An exposed helical surface poses a chemical problem: a binder must cover its hydrophobic side chains while accommodating the polar and charged groups between them. The target here was an ESAT-6-like protein from an unclassified Oribacterium, and the binder was an 87-residue minibinder with three helices. All structures were computed, and the effect of each sequence change was inferred from the predicted interface rather than measured.

Target sequence: MSMFRVNASTLRSQAEQLSTLNESFKTQISNLNDKENALSNMWEGEARNAFHNAFQADKAQFDVFYQGIKNFITTLENDAAEYEKAEAQNLSTAQTRKA

Starting binder sequence: DLLDIMQEALKLLIQLAELLKDDEDFKGDIKELIKRYRRIIRRVERFVKLFDKLEKALENGGDDDDELDEVEEEIEEMIKEDKEEKK

The predicted pose of the binder on its target:
Amino acid sequence: MSMFRVNASTLRSQAEQLSTLNESFKTQISNLNDKENALSNMWEGEARNAFHNAFQADKAQFDVFYQGIKNFITTLENDAAEYEKAEAQNLSTAQTRKA
Amino acid sequence: DLLDIMQEALKLLIQLAELLKDDEDFKGDIKELIKRYRRIIRRVERFVKLFDKLEKALENGGDDDDELDEVEEEIEEMIKEDKEEKK
């Protein structure tokens, strides 16, 4: 049991902040994608095709990264639950001795 | 703004990396996430700048193709930089 270095409440708070930012990131990337589609419909040529293809390739990577952050948040929340469980066991033991 | 959101998330990831530096479950994963996020921030910055320029060039009708030509040259430079990053 490696105690005290990490506060479960701190982990949950930071996971929640990261989740909020990650969902905002997803929404803003979707808005950027809508803008790219609108702009790419307004002109023609090799540069237009190259720009559209480059953006769509990067958007796919942004979507993969969004999911990577969601998976990381799940791991943070599992760790917080483990720390909470250990904290509850330590408190129960201390209270039993004082009785 | 998108870039502000990304910078705040990056700060959180760095703080989490410090908090969890001794946790074997996170040891390699969080460093890779930070590295990838910095790369994504750079790519988003490029697109945002190009979108602003392209929007102006296209909304003015394009009677003067010089503005669109300048943006197209910048797009070509971006694509060349992307190929060099993949070497």

Each trial introduced mutations into the best design so far, and they were kept only if the prediction improved.

In the first trial, L12V/Y37G/F47M was predicted to match the starting design and was not kept. On binder helix 1, Val12 retained the target's Gln17 and Leu18. On helix 2, Gly37 gave up most of the contact with target Phe65, while Met47 kept target Phe51, Phe55 and Asp58 and added Ala54. A flexible hydrophobic chain apparently could stand in for the ring there.

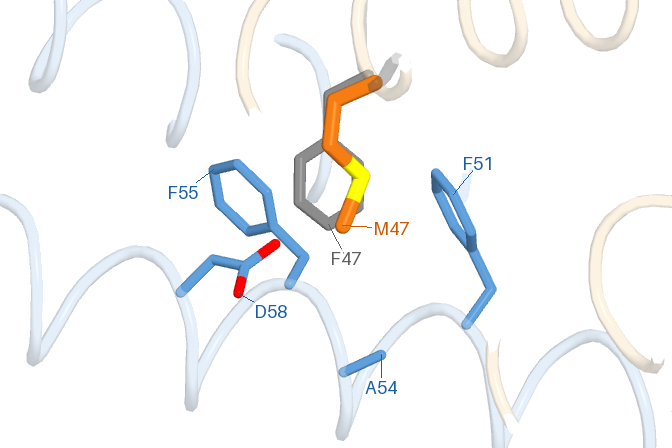
F47M beside target Phe51, Ala54, Phe55 and Asp58, with the old side chain gray, the new one orange and target residues blue. Only one of the repeated predictions is pictured each time, with dashes for its possible hydrogen bonds; the discussion ignores those that don't recur across predictions.

The L16E/R36I variant was predicted to engage the target less strongly than the starting design. Binder Leu16, on helix 1, had lain against target Gln14 and Leu76, whereas glutamate reached only Gln14. Ile36 still met target Phe65. Placing a carboxylate beside a hydrophobic patch was the likelier cost.

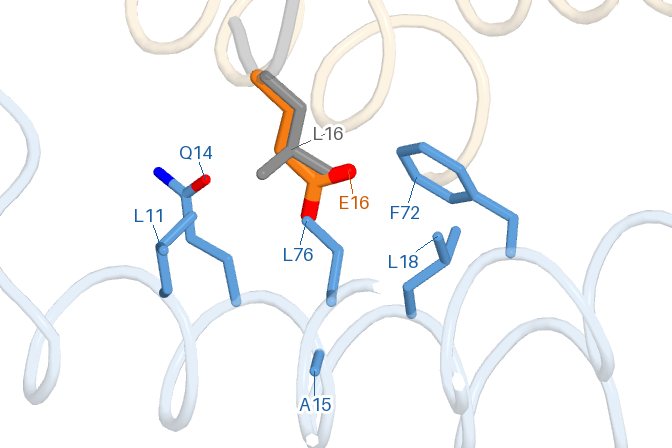
L16E with target Leu11, Gln14, Leu18, Phe72 and Leu76.

L16A/L20I/R43H made the binder a poorer predicted partner. Ala16 touched target Phe72 and Leu76 but lost Gln14, and Ile20 no longer rested on target Leu11. On helix 2, His43 replaced the salt bridge to target Asp58 with a hydrogen bond. Thinner packing and the lost charge pair could each have contributed.

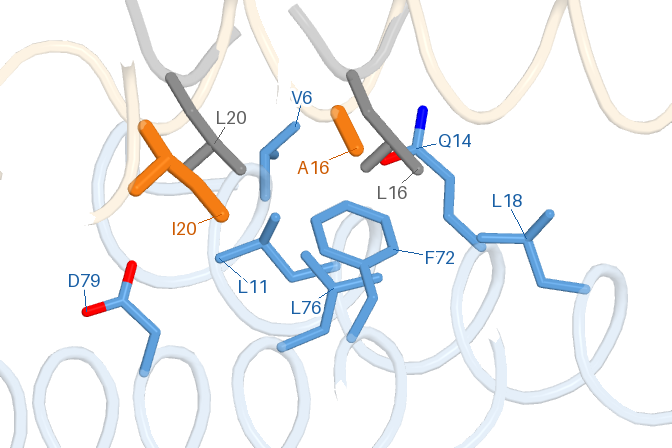
L16A/L20I near target Leu11, Gln14, Phe72, Leu76 and Asp79.

M6A/L16V/F51R was expected to reduce affinity. Ala6 still touched target Phe25, and Val16 met target Gln14, Phe72 and Leu76. The clearest loss was on helix 2, where binder Phe51 had sat among target Leu32, Lys35, Glu36, Leu39, Phe51 and Phe55. Arginine kept only Leu32 and Lys35, putting a positive charge near the lysine and leaving the aromatic side of the pocket.

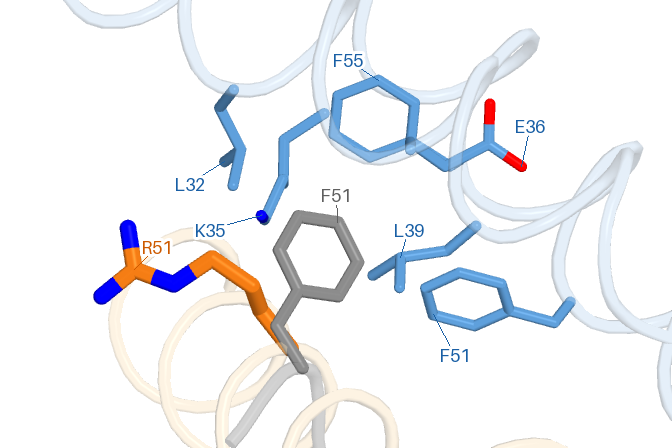
F51R among target Leu32, Lys35, Glu36, Leu39, Phe51 and Phe55.

I30M/L33M/R36I did essentially nothing to predicted binding. These helix 2 positions all kept their target partners: Phe72 for Met30; Phe65, Ile69 and Phe72 for Met33; and Phe65 for Ile36. This aromatic face seemed to accept different nonpolar shapes. The tolerance of R36I here also pointed toward L16E as the cause of the second trial's decline.

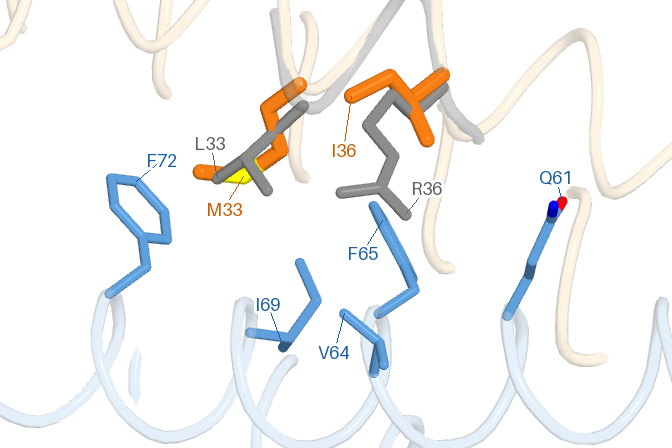
L33M/R36I beside target Phe65, Ile69 and Phe72.

The L54F/E55D pair, on helix 2, performed on a par with the starting design in the prediction. Phe54 kept target Leu39 and Trp43 but lost target Phe51. The shorter Asp55 gave up the salt bridge to target Lys35 and only grazed Leu39, suggesting that this charge pair was dispensable.

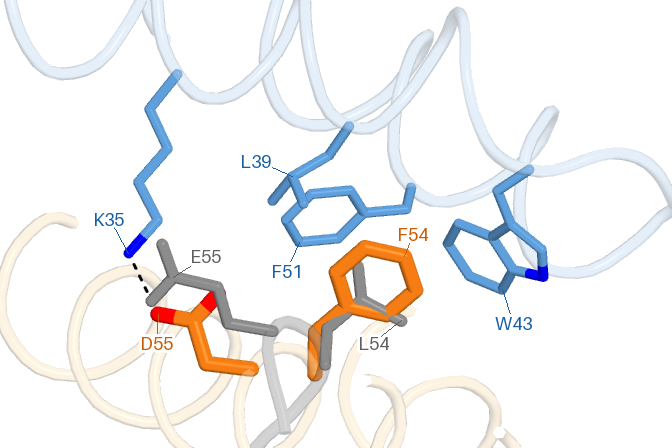
L54F/E55D with target Lys35, Leu39, Trp43 and Phe51.

The I5A/L12V/L33V variant engaged the target about as strongly as the starting design in the model. Ala5 largely withdrew from target Leu21, Ser24 and Phe25, Val12 traded target Leu18 for Gln14, and Val33 kept only target Phe72. Binder Leu2 gained a backbone hydrogen bond to target Gln28, but the contacts did not fully explain why so much trimming was tolerated.

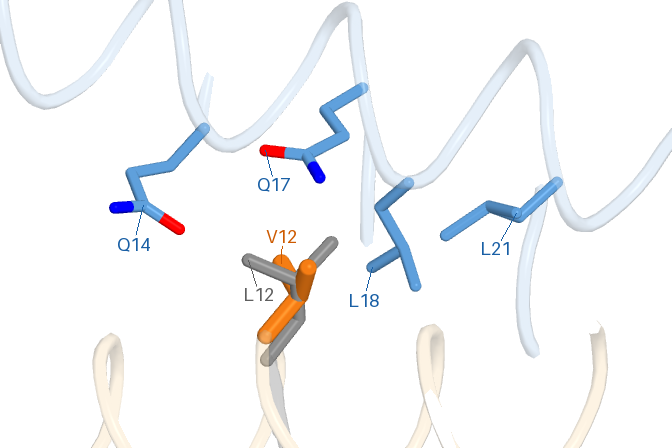
L12V beside target Gln14, Gln17, Leu18 and Leu21.

Relative to the starting design, L2Q/L16H/F51E gave a weaker predicted binder. Gln2 hydrogen-bonded to target Gln28 but left Phe25, and His16 exchanged target Gln14 for Phe72 while keeping Leu76. Glu51 retained most of the old pocket, apart from target Phe55, but brought a negative charge among nonpolar residues and next to target Glu36. The contacts that survived were probably a poorer chemical match.

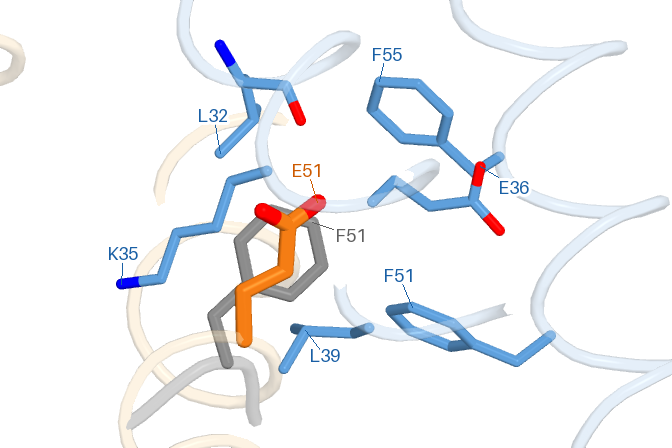
F51E among target Leu32, Lys35, Glu36, Leu39, Phe51 and Phe55.

F47W/F51A was predicted to preserve affinity. Ala51 touched only target Lys35. Trp47, however, kept the old partners of the phenylalanine, extended to target Ala54 and Phe62, and hydrogen-bonded to target Asp58, while binder Val48 reached target Leu32. The larger ring may have offset the vacated pocket, although neither mutation was tried alone.

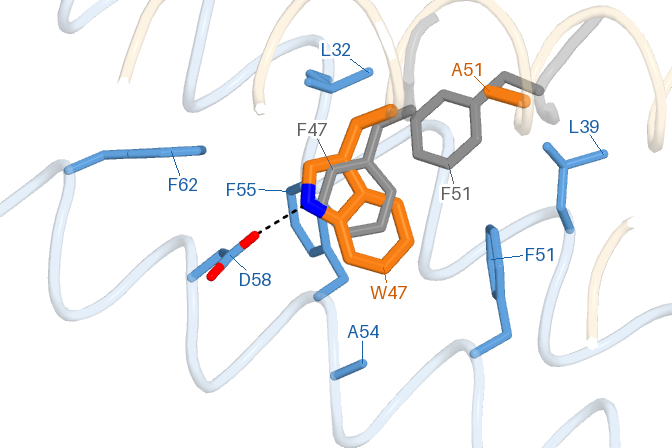
F47W/F51A with target Leu32, Leu39, Phe51, Phe55, Asp58 and Phe62.

The computed effect of I5V/F47R/E59N on binding was negligible. Val5 kept target Leu21, Ser24 and Phe25, and Asn59 only brushed target Met42. Arg47 left target Phe51 and Phe55 but touched Ala54 and formed a salt bridge with Asp58. Lying between aromatic and acidic target residues, this binder position could apparently use either kind of interaction.

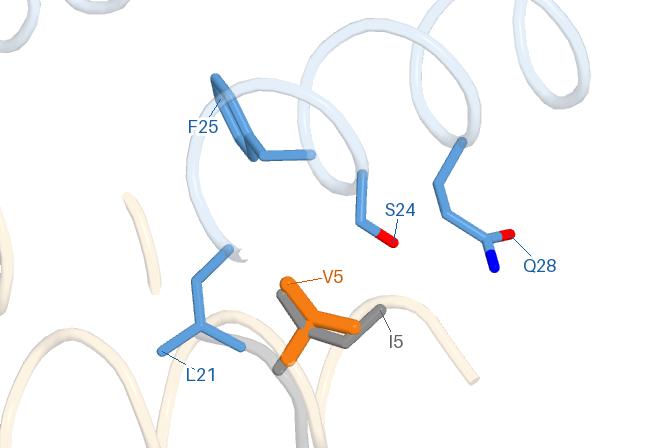
I5V beside target Leu21, Ser24, Phe25 and Gln28.

R36K/E76M was predicted to outperform the starting design and became the best design so far. Lys36 lay against target Phe65, as arginine had. On helix 3, Glu76 had made no stable contact, whereas Met76 settled on target Ala47. This added nonpolar contact was a plausible source of the gain, but the two mutations were not separated.

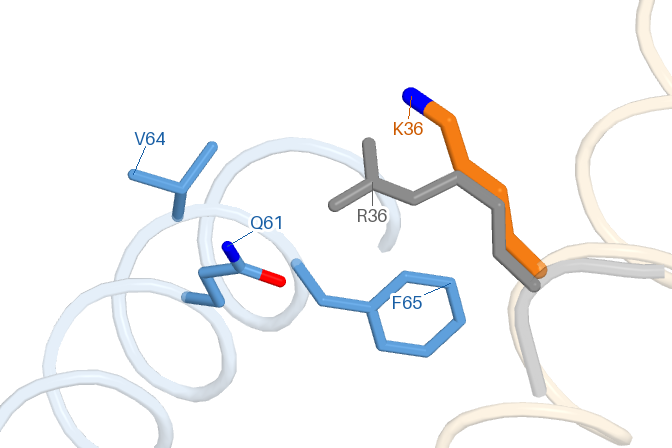
R36K beside target Gln61, Val64 and Phe65.

The F51Y/I75L variant was modelled as binding less strongly than the best design so far. Tyr51 lost target Leu39 and Phe55, perhaps because its hydroxyl fitted the pocket poorly. On helix 3, Leu75 exchanged target Trp43 for Ala50. Binder Glu72 also lost its hydrogen bond to Trp43, and binder Met76 left target Ala47, so two conservative changes together disturbed a wide area.

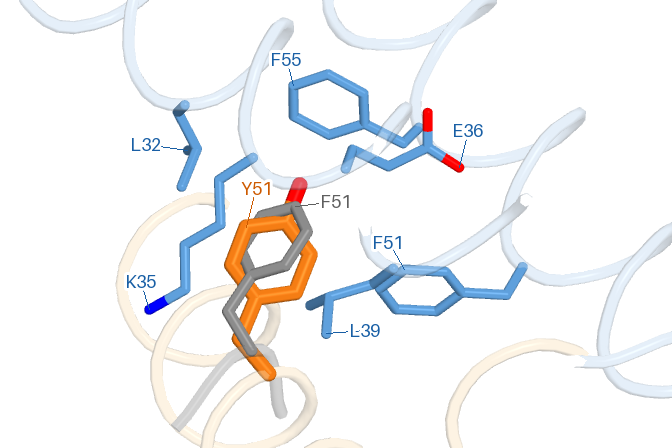
F51Y among target Leu32, Lys35, Glu36, Leu39, Phe51 and Phe55.

Relative to the best design so far, I5L/F47Y gave an equivalent predicted binder and was set aside. Leu5 kept target Ser24 and Phe25 but lost Leu21. Tyr47 stayed against target Phe51 and Phe55 and formed hydrogen bonds to Asp58 and the backbone of Ala54. These brought no net gain, possibly because exposed polar groups already bond well with water.

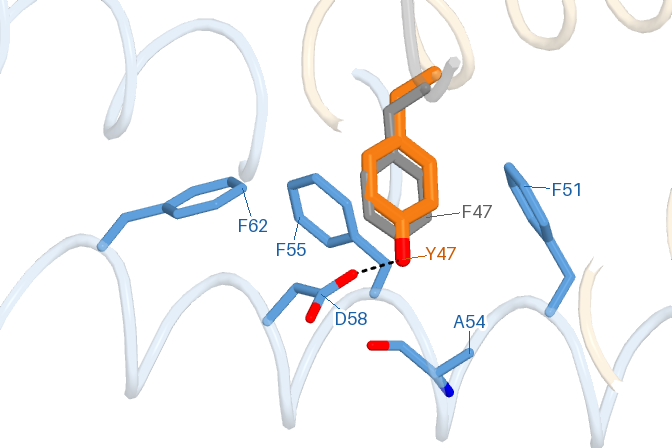
F47Y with target Phe51, Ala54, Phe55, Asp58 and Phe62.

L12V/L20A/E55Q was expected to leave affinity about unchanged. Val12 kept target Gln17 and Leu18 and added Gln14. Binder Leu20 had only skimmed target Leu11, Leu76 and Tyr83 in this design, and alanine instead met target Phe4 and made a backbone hydrogen bond to Arg5. Gln55 kept target Leu39 but lost the salt bridge to Lys35, again without evident cost.

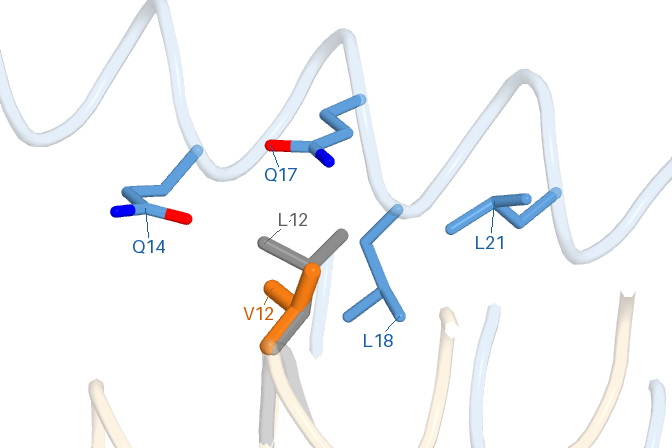
L12V near target Gln14, Gln17, Leu18 and Leu21.

L13P/L16K/L20D sharply reduced predicted binding. The binder shifted on the target: Pro13 lost target Ile69 and kept Phe72, Lys16 moved from target Gln14 and Leu76 to Phe72, and Asp20 had no stable partner. Proline disrupts helical hydrogen bonding, and charges are costly to bury, so the combination probably compromised both helix 1 and its nonpolar face.

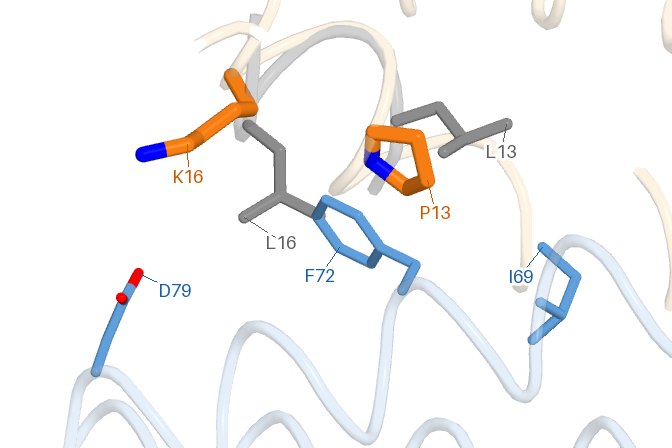
L16K/L13P with target Ile69, Phe72 and Asp79, the old binder superimposed on the new pose.

The L16P/Y37L pair underperformed the best design so far in the prediction. Leu37 preserved the contact with target Phe65, but Pro16 lost target Leu76 and retained only Gln14. Since even glycine had been tolerated at binder position 37, the proline within helix 1 was the more likely cause.

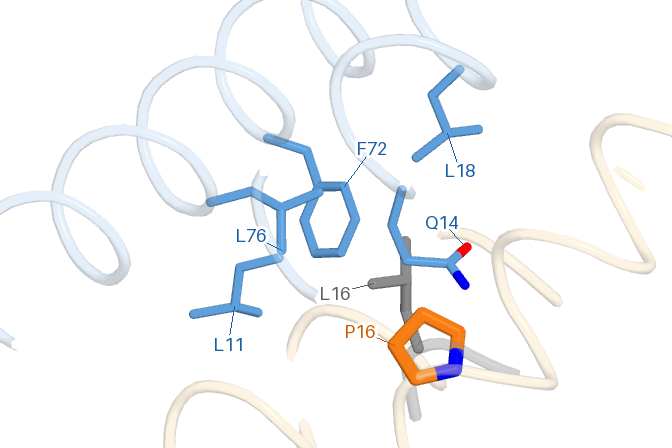
L16P with target Leu11, Gln14, Leu18, Phe72 and Leu76.

The L58Q/I79L variant was predicted to hold the target less strongly. On helix 2, Gln58 kept target Met42 but lost Trp43, and on helix 3, Leu79 lost target Ala50. Binder Glu72 and Ile75 also parted from Trp43. As with F51Y/I75L, the decline accompanied poorer coverage of this tryptophan, whose broad ring suits nonpolar neighbors.

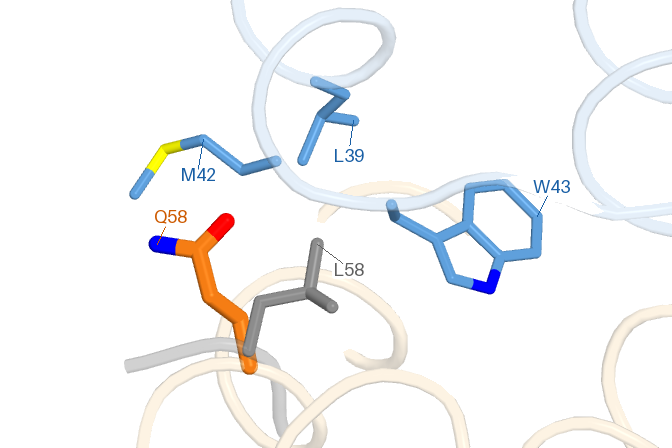
L58Q beside target Leu39, Met42 and Trp43.

Relative to the best design so far, D1S/L20F/L58F made a better predicted binder and was kept. Ser1 had no stable contact, where aspartate had grazed target Gln28. Phe20 turned marginal contacts into packing against target Leu11, Leu76 and Tyr83, and Phe58 added target Leu39 to Met42 and Trp43. Binder Asp23 also no longer sat close to the like charge of target Asp79. The larger rings plausibly covered hydrophobic surface at both ends of the site, though no single mutation could be credited.

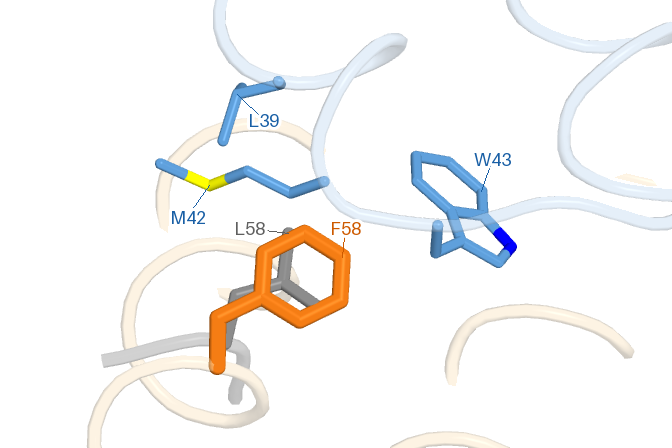
L58F beside target Leu39, Met42 and Trp43.

This design was the best overall. It carried D1S/L20F/R36K/L58F/E76M, ranked above the starting design and had a confidently predicted interface.

Final binder sequence: SLLDIMQEALKLLIQLAELFKDDEDFKGDIKELIKKYRRIIRRVERFVKLFDKLEKAFENGGDDDDELDEVEEEIMEMIKEDKEEKK

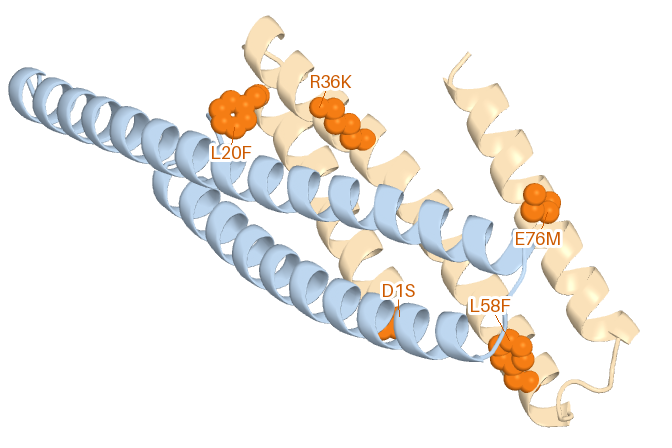
The final complex, with the target pale blue, the binder pale orange and the side chains that differ from the start as orange spheres.

For this target, the predictions favored continuous hydrophobic coverage from one end of the site to the other. At one end, they favored binder Leu16 against target Gln14, Phe72 and Leu76, with Phe20 reaching target Leu11 and Tyr83. Every variant that replaced Leu16 fared worse, although each carried other mutations. At the opposite end, they favored binder Phe51 in the pocket lined by target Leu32, Leu39, Phe51 and Phe55; its replacement was tolerated only as alanine alongside Trp47. Binder Phe58, Ile75 and the hydrogen bond from Glu72 enclosed target Trp43, and binder Met76 and Ile79 covered target Ala47 and Ala50.

The predictions were more permissive at binder positions 5, 12, 30, 33 and 37, which accepted other uncharged side chains, and at position 47, which accepted aromatic residues, methionine or arginine. The salt bridge to target Lys35 appeared optional, and new hydrogen bonds to target Asp58 brought no evident benefit. The predictions argued against proline within helix 1, charged side chains at binder positions 16 and 51, and changes that uncovered target Trp43.